Biochemist: The site on this bacterial ribonuclease P protein component mixes exposed hydrophobic side chains with many lysines and arginines. How does a small binder cover the greasy parts while satisfying the charges beside them?

The target sequence is MLKTIDVTSHRLYKREKLRSVSAIDALFSHKPGIAGVMAFPVRAVWRLDGTRAGGTRFLVSVPKKRLRHAVDRVAMRRRIREAYRLHRAILPDTTTLPLDIAFIFVSDTLQPYRRIEDAVKKILSRISDSILKTTDADDAPSAD

Our 69-residue starting minibinder is QEFDRKELEEFLEGLDDDEFDEVIDEAMDEYFDYYGGGDFNNFDVFNYSPFFYFFLQYLKEYAEKKRNQ

In silico complex, binder last:
């Protein structure tokens, strides 16, 4: 039986988990190179980590203050993760670009998958645009 | 009994998804409480130094709990 490509979603997804204490510290620090993107009901914080090899990693947070019931938090995390999995191709080369992303749910109510999907796609598009721009950096009015 | 940074890195890498989600969400909750919800539209309020402090505290507590099991 031939393998189609030895890049299974399951294995790639595990390697896409942002689980480093040092990386989390850096992502949530107040240092140059940290960027934010807001697309209600999701906000993202992201950075390129030029110190490592490897590809894009991410984490998802749905704070208990936003949704009190654990089943609801599980549902929103799953929707965000599924939207990422379906649309990660928007990002340039997720296997070799050392991009760290935190997705944070910021609504006080459950949100339908379509709303979550639209937000994640918008976030990924904005990150991709920022990375792929080869024009002069630092337009002060990066107007997001 | 005390965990250094490398021990915490290894411990974090070993958490399953539910355990990791709990640690992250608890830290994010305390951050929101500390800053009254924070202004996520302002990049300067993305100075999450207090978040990282809460994250380390919850991670250490969880690691101690497992060690003492």
């Amino acid at each position: 039986m031939l393998k189609t490509i030895d890049v299974t979603s399951h294995r790639l997804y595990k390697r896409e988990k942002l689980r480093s204490v040092s990386a989390i510290d850096a992502l949530f620090s107040h240092k140059p190179g940290i960027a934010g993107v807001m697309a209600f009901p999701v906000r993202a914080v992201w950075r390129l980590d030029g110190t490592r090899a490897g590809g894009t990693r991410f984490l998802v947070s749905v704070p208990k203050k936003r949704l009190r019931h654990a089943v609801d938090r599980v549902a929103m995390r799953r929707r965000i993760r599924e939207a990422y999995r379906l649309h990660r191709a928007i990002l340039p080369d997720t296997t070799t670009l050392p991009l760290d992303i935190a997705f944070i749910f910021v609504s006080d109510t459950l949100q339908p998958y379509r709303r979550i999907e639209d937000a994640v796609k918008k976030i990924l598009s904005r990150i991709s645009d920022s990375i792929l721009k080869t024009t002069d950096a630092d337009d002060a009015p990066s107007a997001d | 009994q005390e965990f250094d940074r490398k021990e915490l890195e290894e411990f974090l890498e070993g958490l399953d998804d539910d355990e990791f989600d709990e640690v992250i969400d608890e830290a994010m909750d305390e951050y929101f409480d500390y800053y009254g919800g924070g202004d996520f539209n302002n990049f300067d309020v993305f100075n999450y130094s207090p978040f990282f402090y809460f994250f380390l505290q919850y991670l250490k507590e969880y690691a101690e709990k497992k060690r003492n099991q």

Structural biologist: We can compare variants with the parent sequence, meaning the best design so far. Every structure and binding effect here is computed, not measured. Swaps are always in the binder, and the partners they touch belong to the target.

Biochemist: Take L12D, F43S and F55W. Leu12 rests against the target's Arg19, Ser20 and Val21, Phe43 against Gly36, and Phe55 against Val21 and Ile24.

Structural biologist: The variant ranks worse, and no reliable docking emerges. A charge beside Val21 or an oversized ring at 55 could be responsible, but there are no contacts to check.

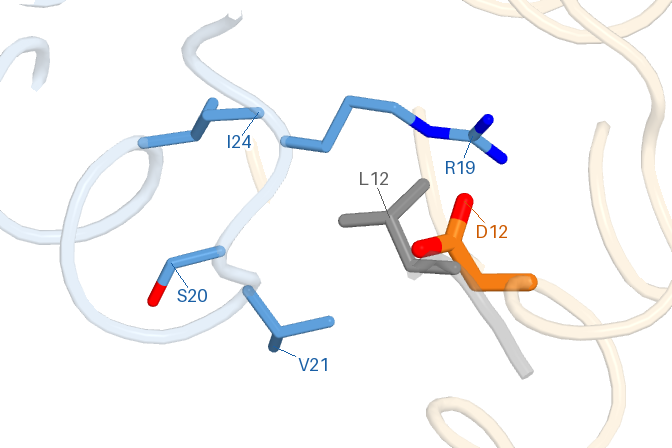
L12D near target Arg19, Ser20, Val21 and Ile24, with the old side chain gray, the new one orange and target residues blue. Throughout, dashed lines are the polar contacts of just the one model drawn; only those that persist from model to model count as bonds in the text.

Biochemist: What about F43A with F46M? Phe43 has that Gly36 contact, while Phe46 only grazes Phe28.

Structural biologist: Predicted binding is reduced. Neither replacement holds a lasting contact, and the binder's Glu9 loses a hydrogen bond to the Ser22 backbone. The rings may help support their loop.

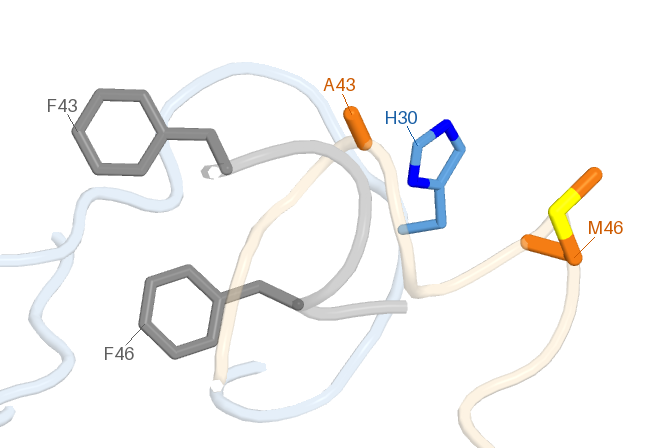
F43A and F46M near target His30, with the old binder laid onto the new pose.

Biochemist: And F43Y, N47E and Y48F? The original residues lie against Gly36, His30 and Phe28, respectively.

Structural biologist: This scores below the parent sequence. Tyr43 reaches Met38 and Arg43, but Glu47 and Phe48 only brush the target, and the binder's Phe40 loses its backbone hydrogen bond to Arg43. The new packing apparently cannot repay those losses.

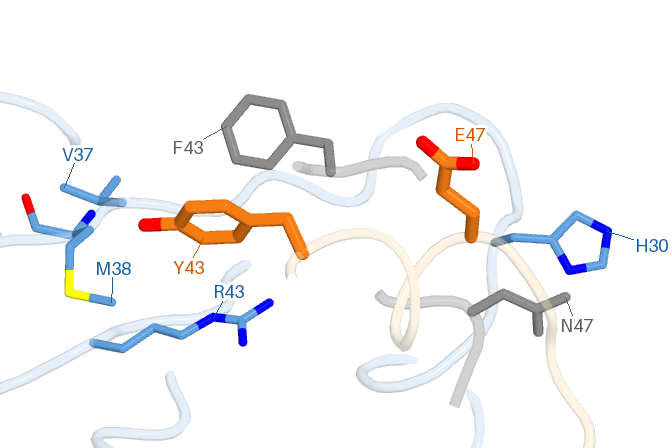
F43Y and N47E near target His30, Val37, Met38 and Arg43, with the old binder laid onto the new pose.

Biochemist: Consider L15Y, F40Q, D44G and F51L. Leu15 and Phe40 make backbone hydrogen bonds to Arg19 and Arg43. Phe40 also touches Val106, Asp44 skims His30, and Phe51 meets Phe28.

Structural biologist: It ranks worse, with no dependable placement on the target. Losing two contacting rings might matter, though I cannot separate the swaps.

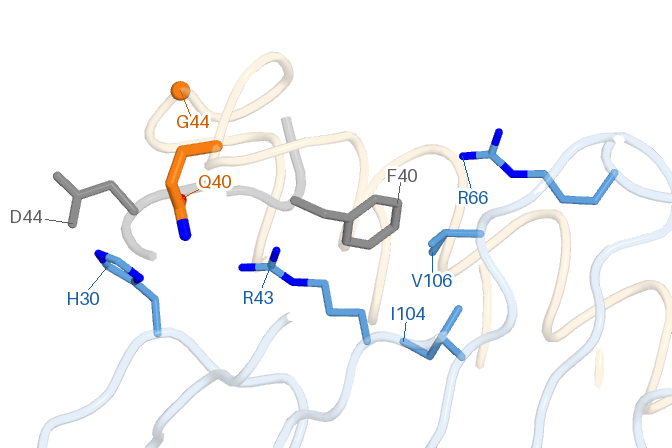
F40Q and D44G near target His30, Arg43, Arg66, Ile104 and Val106, with the variant laid onto the earlier pose.

Biochemist: How do F46Q, F52M and F55G fare? Phe46 grazes Phe28. In the third helix, Phe52 and Phe55 cover Val21 and Ile24, with Phe52 also touching the target's Asp25.

Structural biologist: Predicted binding is reduced, and the binder shifts. Met52 loses Ile24, while Gln46 and Gly55 make no steady contact. Glycine probably leaves the hydrophobic patch underfilled, and it also tends to destabilize helices.

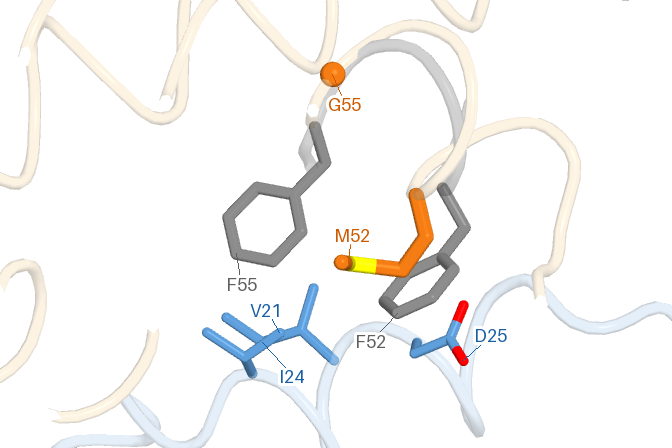
F52M and F55G beside target Val21, Ile24 and Asp25.

Biochemist: Then L12A, F32M and G38D? Leu12 lies along Arg19 through Val21, Phe32 sits on Pro63, and Gly38 has no regular partner.

Structural biologist: The variant scores above the parent sequence and replaces it. Ala12 makes a backbone hydrogen bond to Arg19, Met32 spans Pro63, Lys65 and Arg66, and Asp38 has no steady contact in this model. Flexible methionine may fit along those long basic side chains, although no swap earns the credit alone.

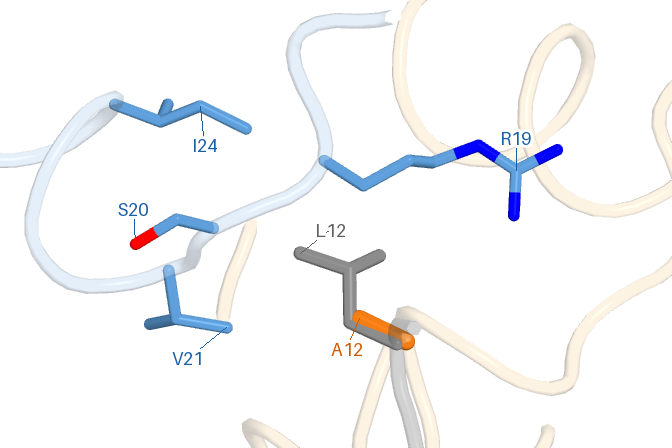
L12A beside target Arg19, Ser20, Val21 and Ile24.

Biochemist: From that parent, try A12P, D25N, F40L and L56I. Ala12 bonds to Arg19, Phe40 engages Arg43 and Ile104, and Leu56 skims Val21. The binder's Asp25 hydrogen-bonds to Ser61 and the Val62 backbone and pairs with Arg77.

Structural biologist: That ranks worse. Asn25 keeps the hydrogen bonds but, being neutral, loses the salt bridge. Leu40 makes only glancing contact, and Ile56 changes little. Pro12 keeps its bond and adds packing, yet may strain the first helix.

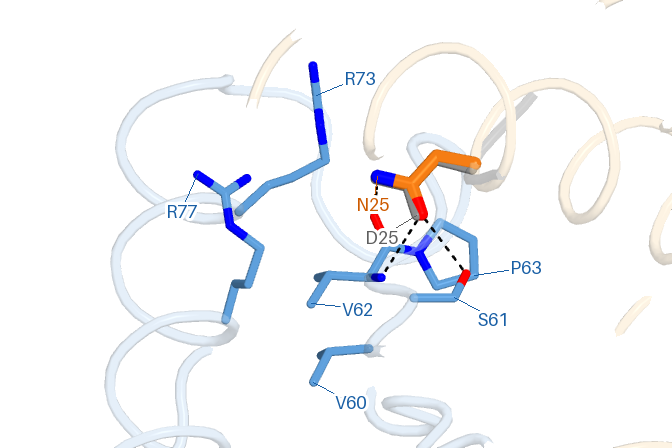
D25N among target Ser61, Val62, Pro63, Arg73 and Arg77.

Biochemist: What of L8W, S49M, F51L and F55A? Leu8 and Ser49 lightly touch Val21 and Phe28, respectively. Phe51 rests on Phe28, and Phe55 on Val21 and Ile24.

Structural biologist: Predicted binding is sharply reduced. Trp8 packs against Val21 and Leu51 against Ile24 and Phe28, but Met49 and Ala55 lose touch with the target. The binder's Glu9 also loses its bonds to Ser22. Stripping the ring from 55 may again uncover the patch.

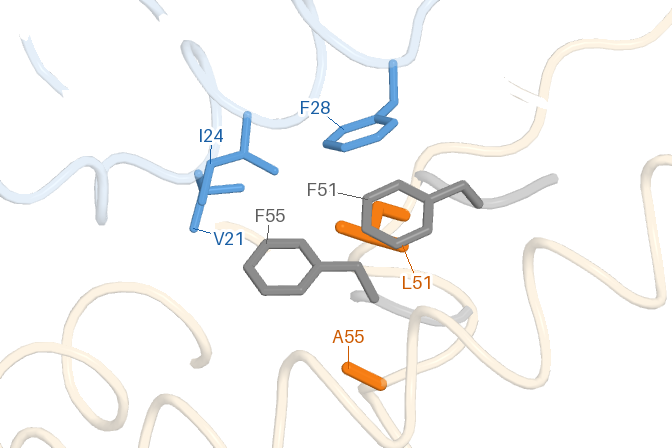
F51L and F55A near target Val21, Ile24 and Phe28.

Biochemist: Suppose we take R5L, L15F, S49N and F55Y. Arg5 leans on Val21, Leu15 bonds to Arg19, Ser49 brushes Phe28, and Phe55 covers Val21 and Ile24.

Structural biologist: It scores far below the parent sequence and yields no trustworthy complex, so the cause stays open. Both variants with a ring at 15 lack a reliable pose, as do both with a bigger ring at 55.

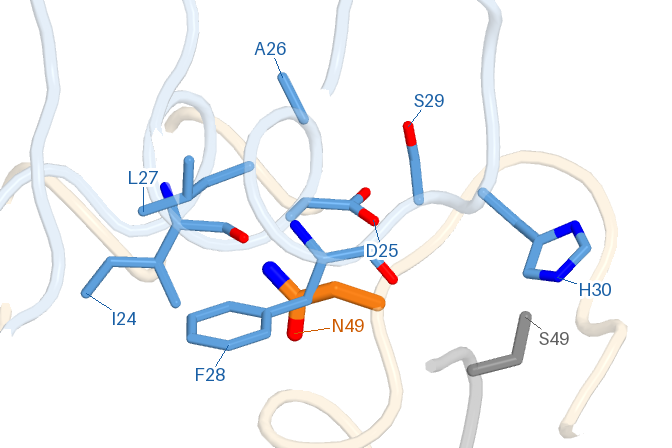
S49N near target residues Ile24 through His30, with the variant laid onto the earlier pose.

Biochemist: And E9S, E26Y and D29L? Glu9 hydrogen-bonds to Ser20, Ser22 and the Val21 and Ser22 backbone. Glu26 pairs with Lys64, and Asp29 bonds to the Lys64 and Lys65 backbone.

Structural biologist: This one ranks worse. Ser9 keeps only the Val21 bond, Tyr26 has no stable partner, and Leu29 merely packs against Lys64. Serine is probably too short to reproduce the network, and leucine's side chain cannot accept hydrogen bonds.

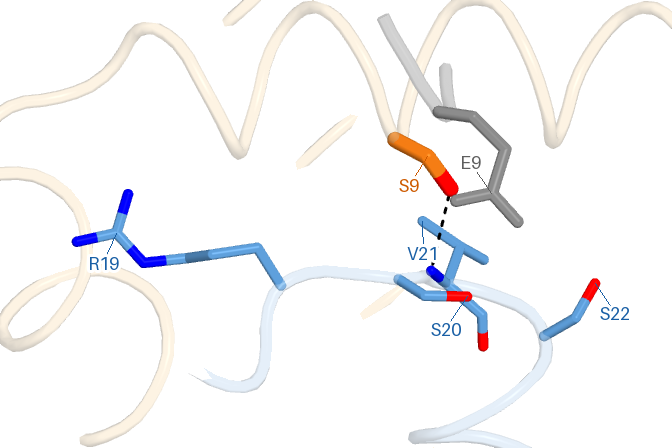
E9S beside target Arg19, Ser20, Val21 and Ser22.

Biochemist: How about L15I, D16S, F46K and Y48L? Leu15 bonds to Arg19 through its backbone, Asp16 grazes that arginine, Phe46 touches His30, and Tyr48 touches Phe28.

Structural biologist: Predicted binding is improved, so this becomes the parent sequence. Ile15 and Ser16 behave like their predecessors, Lys46 makes a backbone hydrogen bond to His30, and Leu48 reaches both Phe28 and the target's Val45. Leucine may fit that hydrophobic spot more closely, though the gain belongs to the whole set.

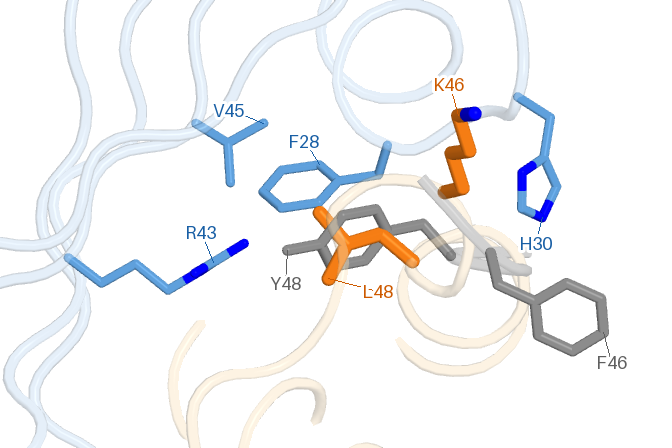
Y48L and F46K near target Phe28, His30, Arg43 and Val45.

Biochemist: What happens with E9V and N47H? Glu9 still bonds to Val21 and Ser22, while Asn47 now only skims His30.

Structural biologist: The pair ranks far worse. His47 is just as peripheral, and Val9 touches Val21 without making any hydrogen bonds. Losing the carboxylate is the likelier cause, since exposed backbone NH groups need an acceptor.

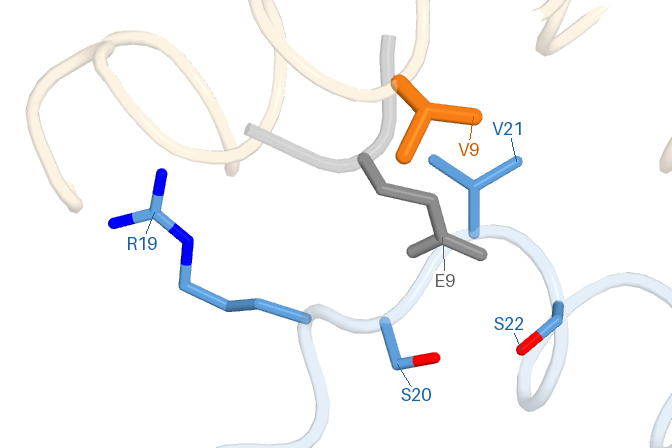
E9V next to target Arg19, Ser20, Val21 and Ser22.

Biochemist: Take E26K with V45L. Glu26 forms a salt bridge with Lys64, and the binder's Val45 brushes Ile34, Ala35, Gly36 and the target's Val45.

Structural biologist: The variant scores above the parent sequence, and both swaps carry forward. Lys26 has no steady partner and Leu45 only grazes Arg43, so the contacts do not explain the gain. That salt bridge appears dispensable.

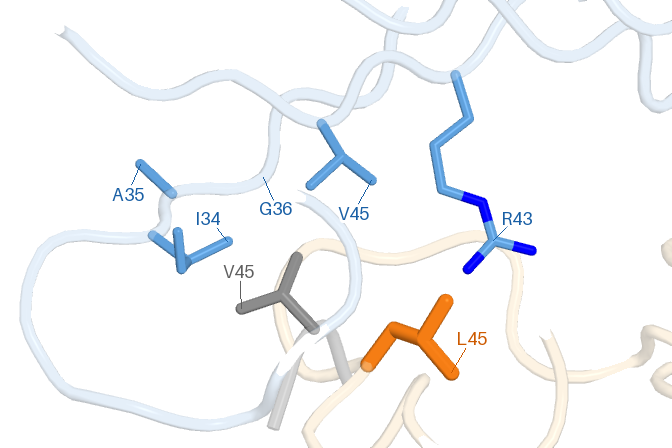
V45L near target Ile34, Ala35, Gly36, Arg43 and Val45.

Biochemist: And L8V, A12W, D33Y and K46F? Leu8 skims Val21, Ala12 bonds to Arg19, Asp33 pairs with Lys65, and Lys46 now just brushes His30.

Structural biologist: Predicted binding is greatly reduced. Val8 stays marginal, Trp12 packs on and bonds to Arg19, and Phe46 meets Arg43, but Tyr33 loses Lys65. The binder's Asp25 also packs less extensively. The lost charge pair or the added bulk could be responsible.

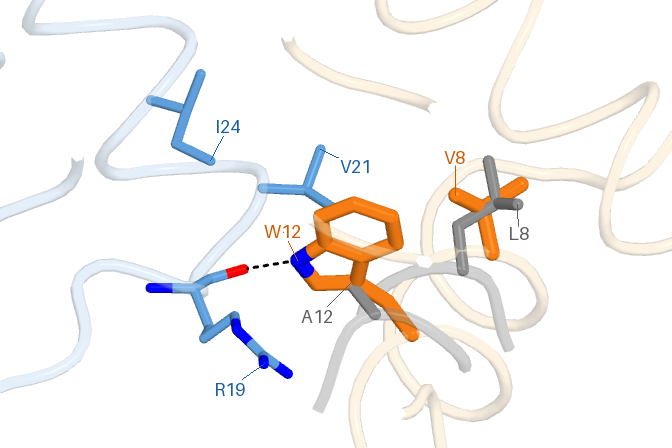
A12W and L8V near target Arg19, Val21 and Ile24.

Biochemist: What about E9F and D17E? Glu9 has its network around Ser20 through Ser22, and Asp17 bridges Lys17 and Arg19.

Structural biologist: This ranks far worse. Glu17 keeps Lys17 and trades Arg19 for Arg81, while Phe9 retains only packing against Val21. As with serine and valine, the missing hydrogen bonds at 9 are the main suspect, though D17E may contribute.

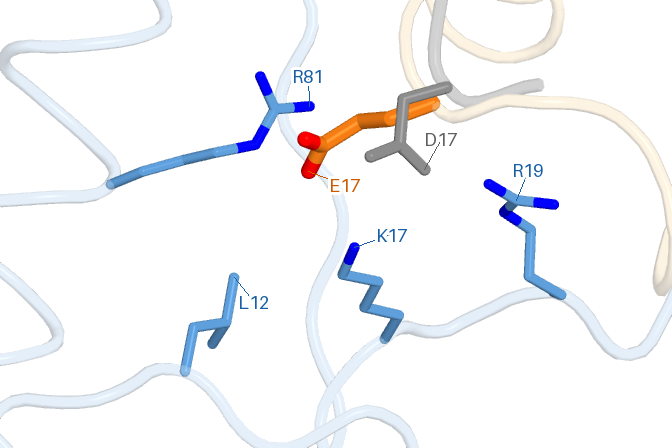
D17E among target Leu12, Lys17, Arg19 and Arg81.

Biochemist: Consider E10D, N41S and N42T. Only Asn41 has a consistent partner, Met38.

Structural biologist: Predicted binding is essentially unchanged, and the parent sequence stays. Ser41 drops Met38 and grazes Arg43, while Asp10 and Thr42 find no regular contact. These positions seem to contribute little.

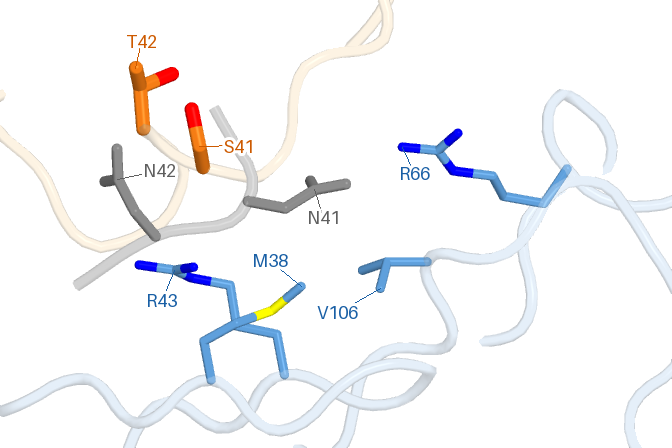
N41S and N42T near target Met38, Arg43, Arg66 and Val106.

Biochemist: Then E13Q and V23I? Glu13 lies against Arg19, and Val23 makes no lasting target contact.

Structural biologist: It scores about level with the parent sequence, which is retained. Gln13 brushes Arg19 and Ser20, and Ile23 remains unengaged. Glu13 has no salt bridge to lose, which may explain the tolerance.

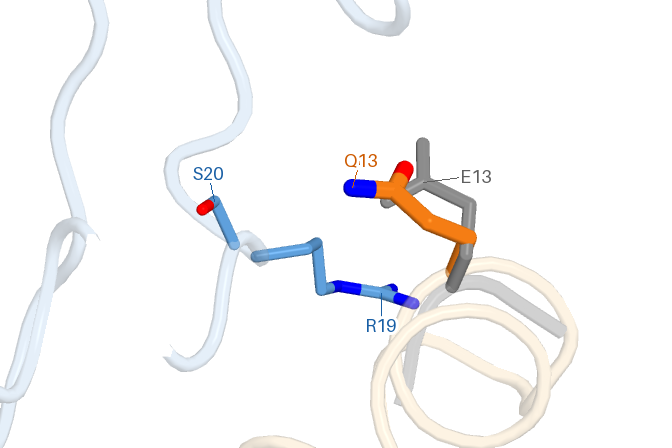
E13Q beside target Arg19 and Ser20.

Biochemist: How do L8E, D21Q, D25E and M28A compare? Leu8 skims Val21, and Asp21 pairs with Arg77 and Arg81. The binder's Asp25 engages Ser61 through Pro63 and Arg77, while Met28 covers Pro63 and Ile104.

Structural biologist: The variant ranks worse. Glu8 packs against Val21, and Glu25 keeps the polar bonds but loses Pro63. Gln21 gains a hydrogen bond to the Val60 backbone while giving up both salt bridges, and Ala28 cannot reach Ile104. Weaker charge pairing and thinner packing are plausible causes.

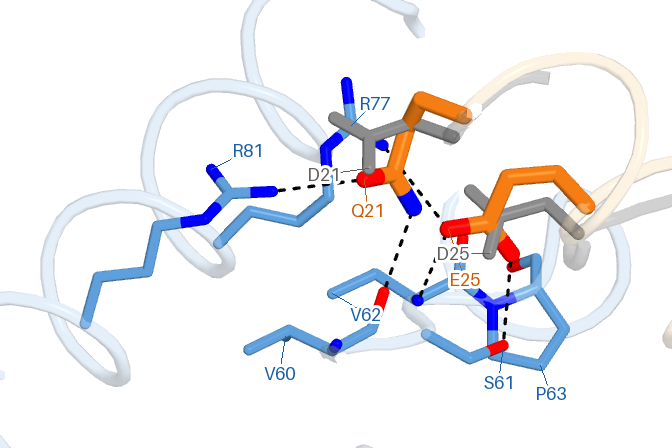
D25E and D21Q among target Val60, Ser61, Val62, Pro63, Arg77 and Arg81.

Biochemist: Which design comes out best overall?

Structural biologist: The one carrying L12A, L15I, D16S, E26K, F32M, G38D, V45L, F46K and Y48L. It ranks far better than the start, and its predicted interface is confident, with Asp38 now pairing with the target's Arg66.

Its sequence is QEFDRKELEEFAEGISDDEFDEVIDKAMDEYMDYYGGDDFNNFDLKNLSPFFYFFLQYLKEYAEKKRNQ

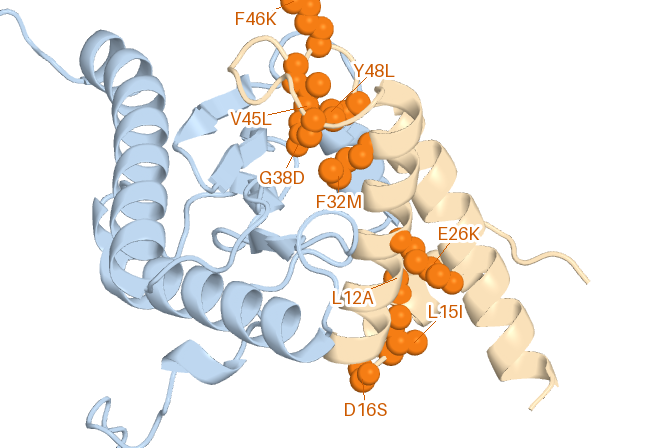
The final complex, with the target pale blue, the binder pale orange and side chains that differ from the start as orange spheres.

Biochemist: So what does this target want from a binder?

Structural biologist: The predictions favor well-placed acids around a hydrophobic center. The binder's Glu9 caps the target's Ser20 through Ser22. Along its second helix, Asp17, Asp21, Asp25 and Asp33 meet Lys17, Arg19, Arg77, Arg81 and Lys65, while Asp29 holds the Lys64 and Lys65 backbone.

For packing, they favor binder phenylalanines at 51, 52 and 55 over the target's Val21, Ile24 and Phe28, with Leu48 alongside. Phe20 and Ile24 of the binder cover Leu59, and its methionines at 28 and 32 cover Pro63. Alanine suits position 12 and an aliphatic residue suits 15, whereas 10, 13, 23, 41 and 42 accept conservative swaps.

They disfavor replacing Glu9, neutralizing the central aspartates, resizing Phe55, or putting rings at 12 or 15. Because the swaps come in groups, each of these preferences is an inference. Extra acidity is not a goal in itself, since the best design carries lysines at 26 and 46.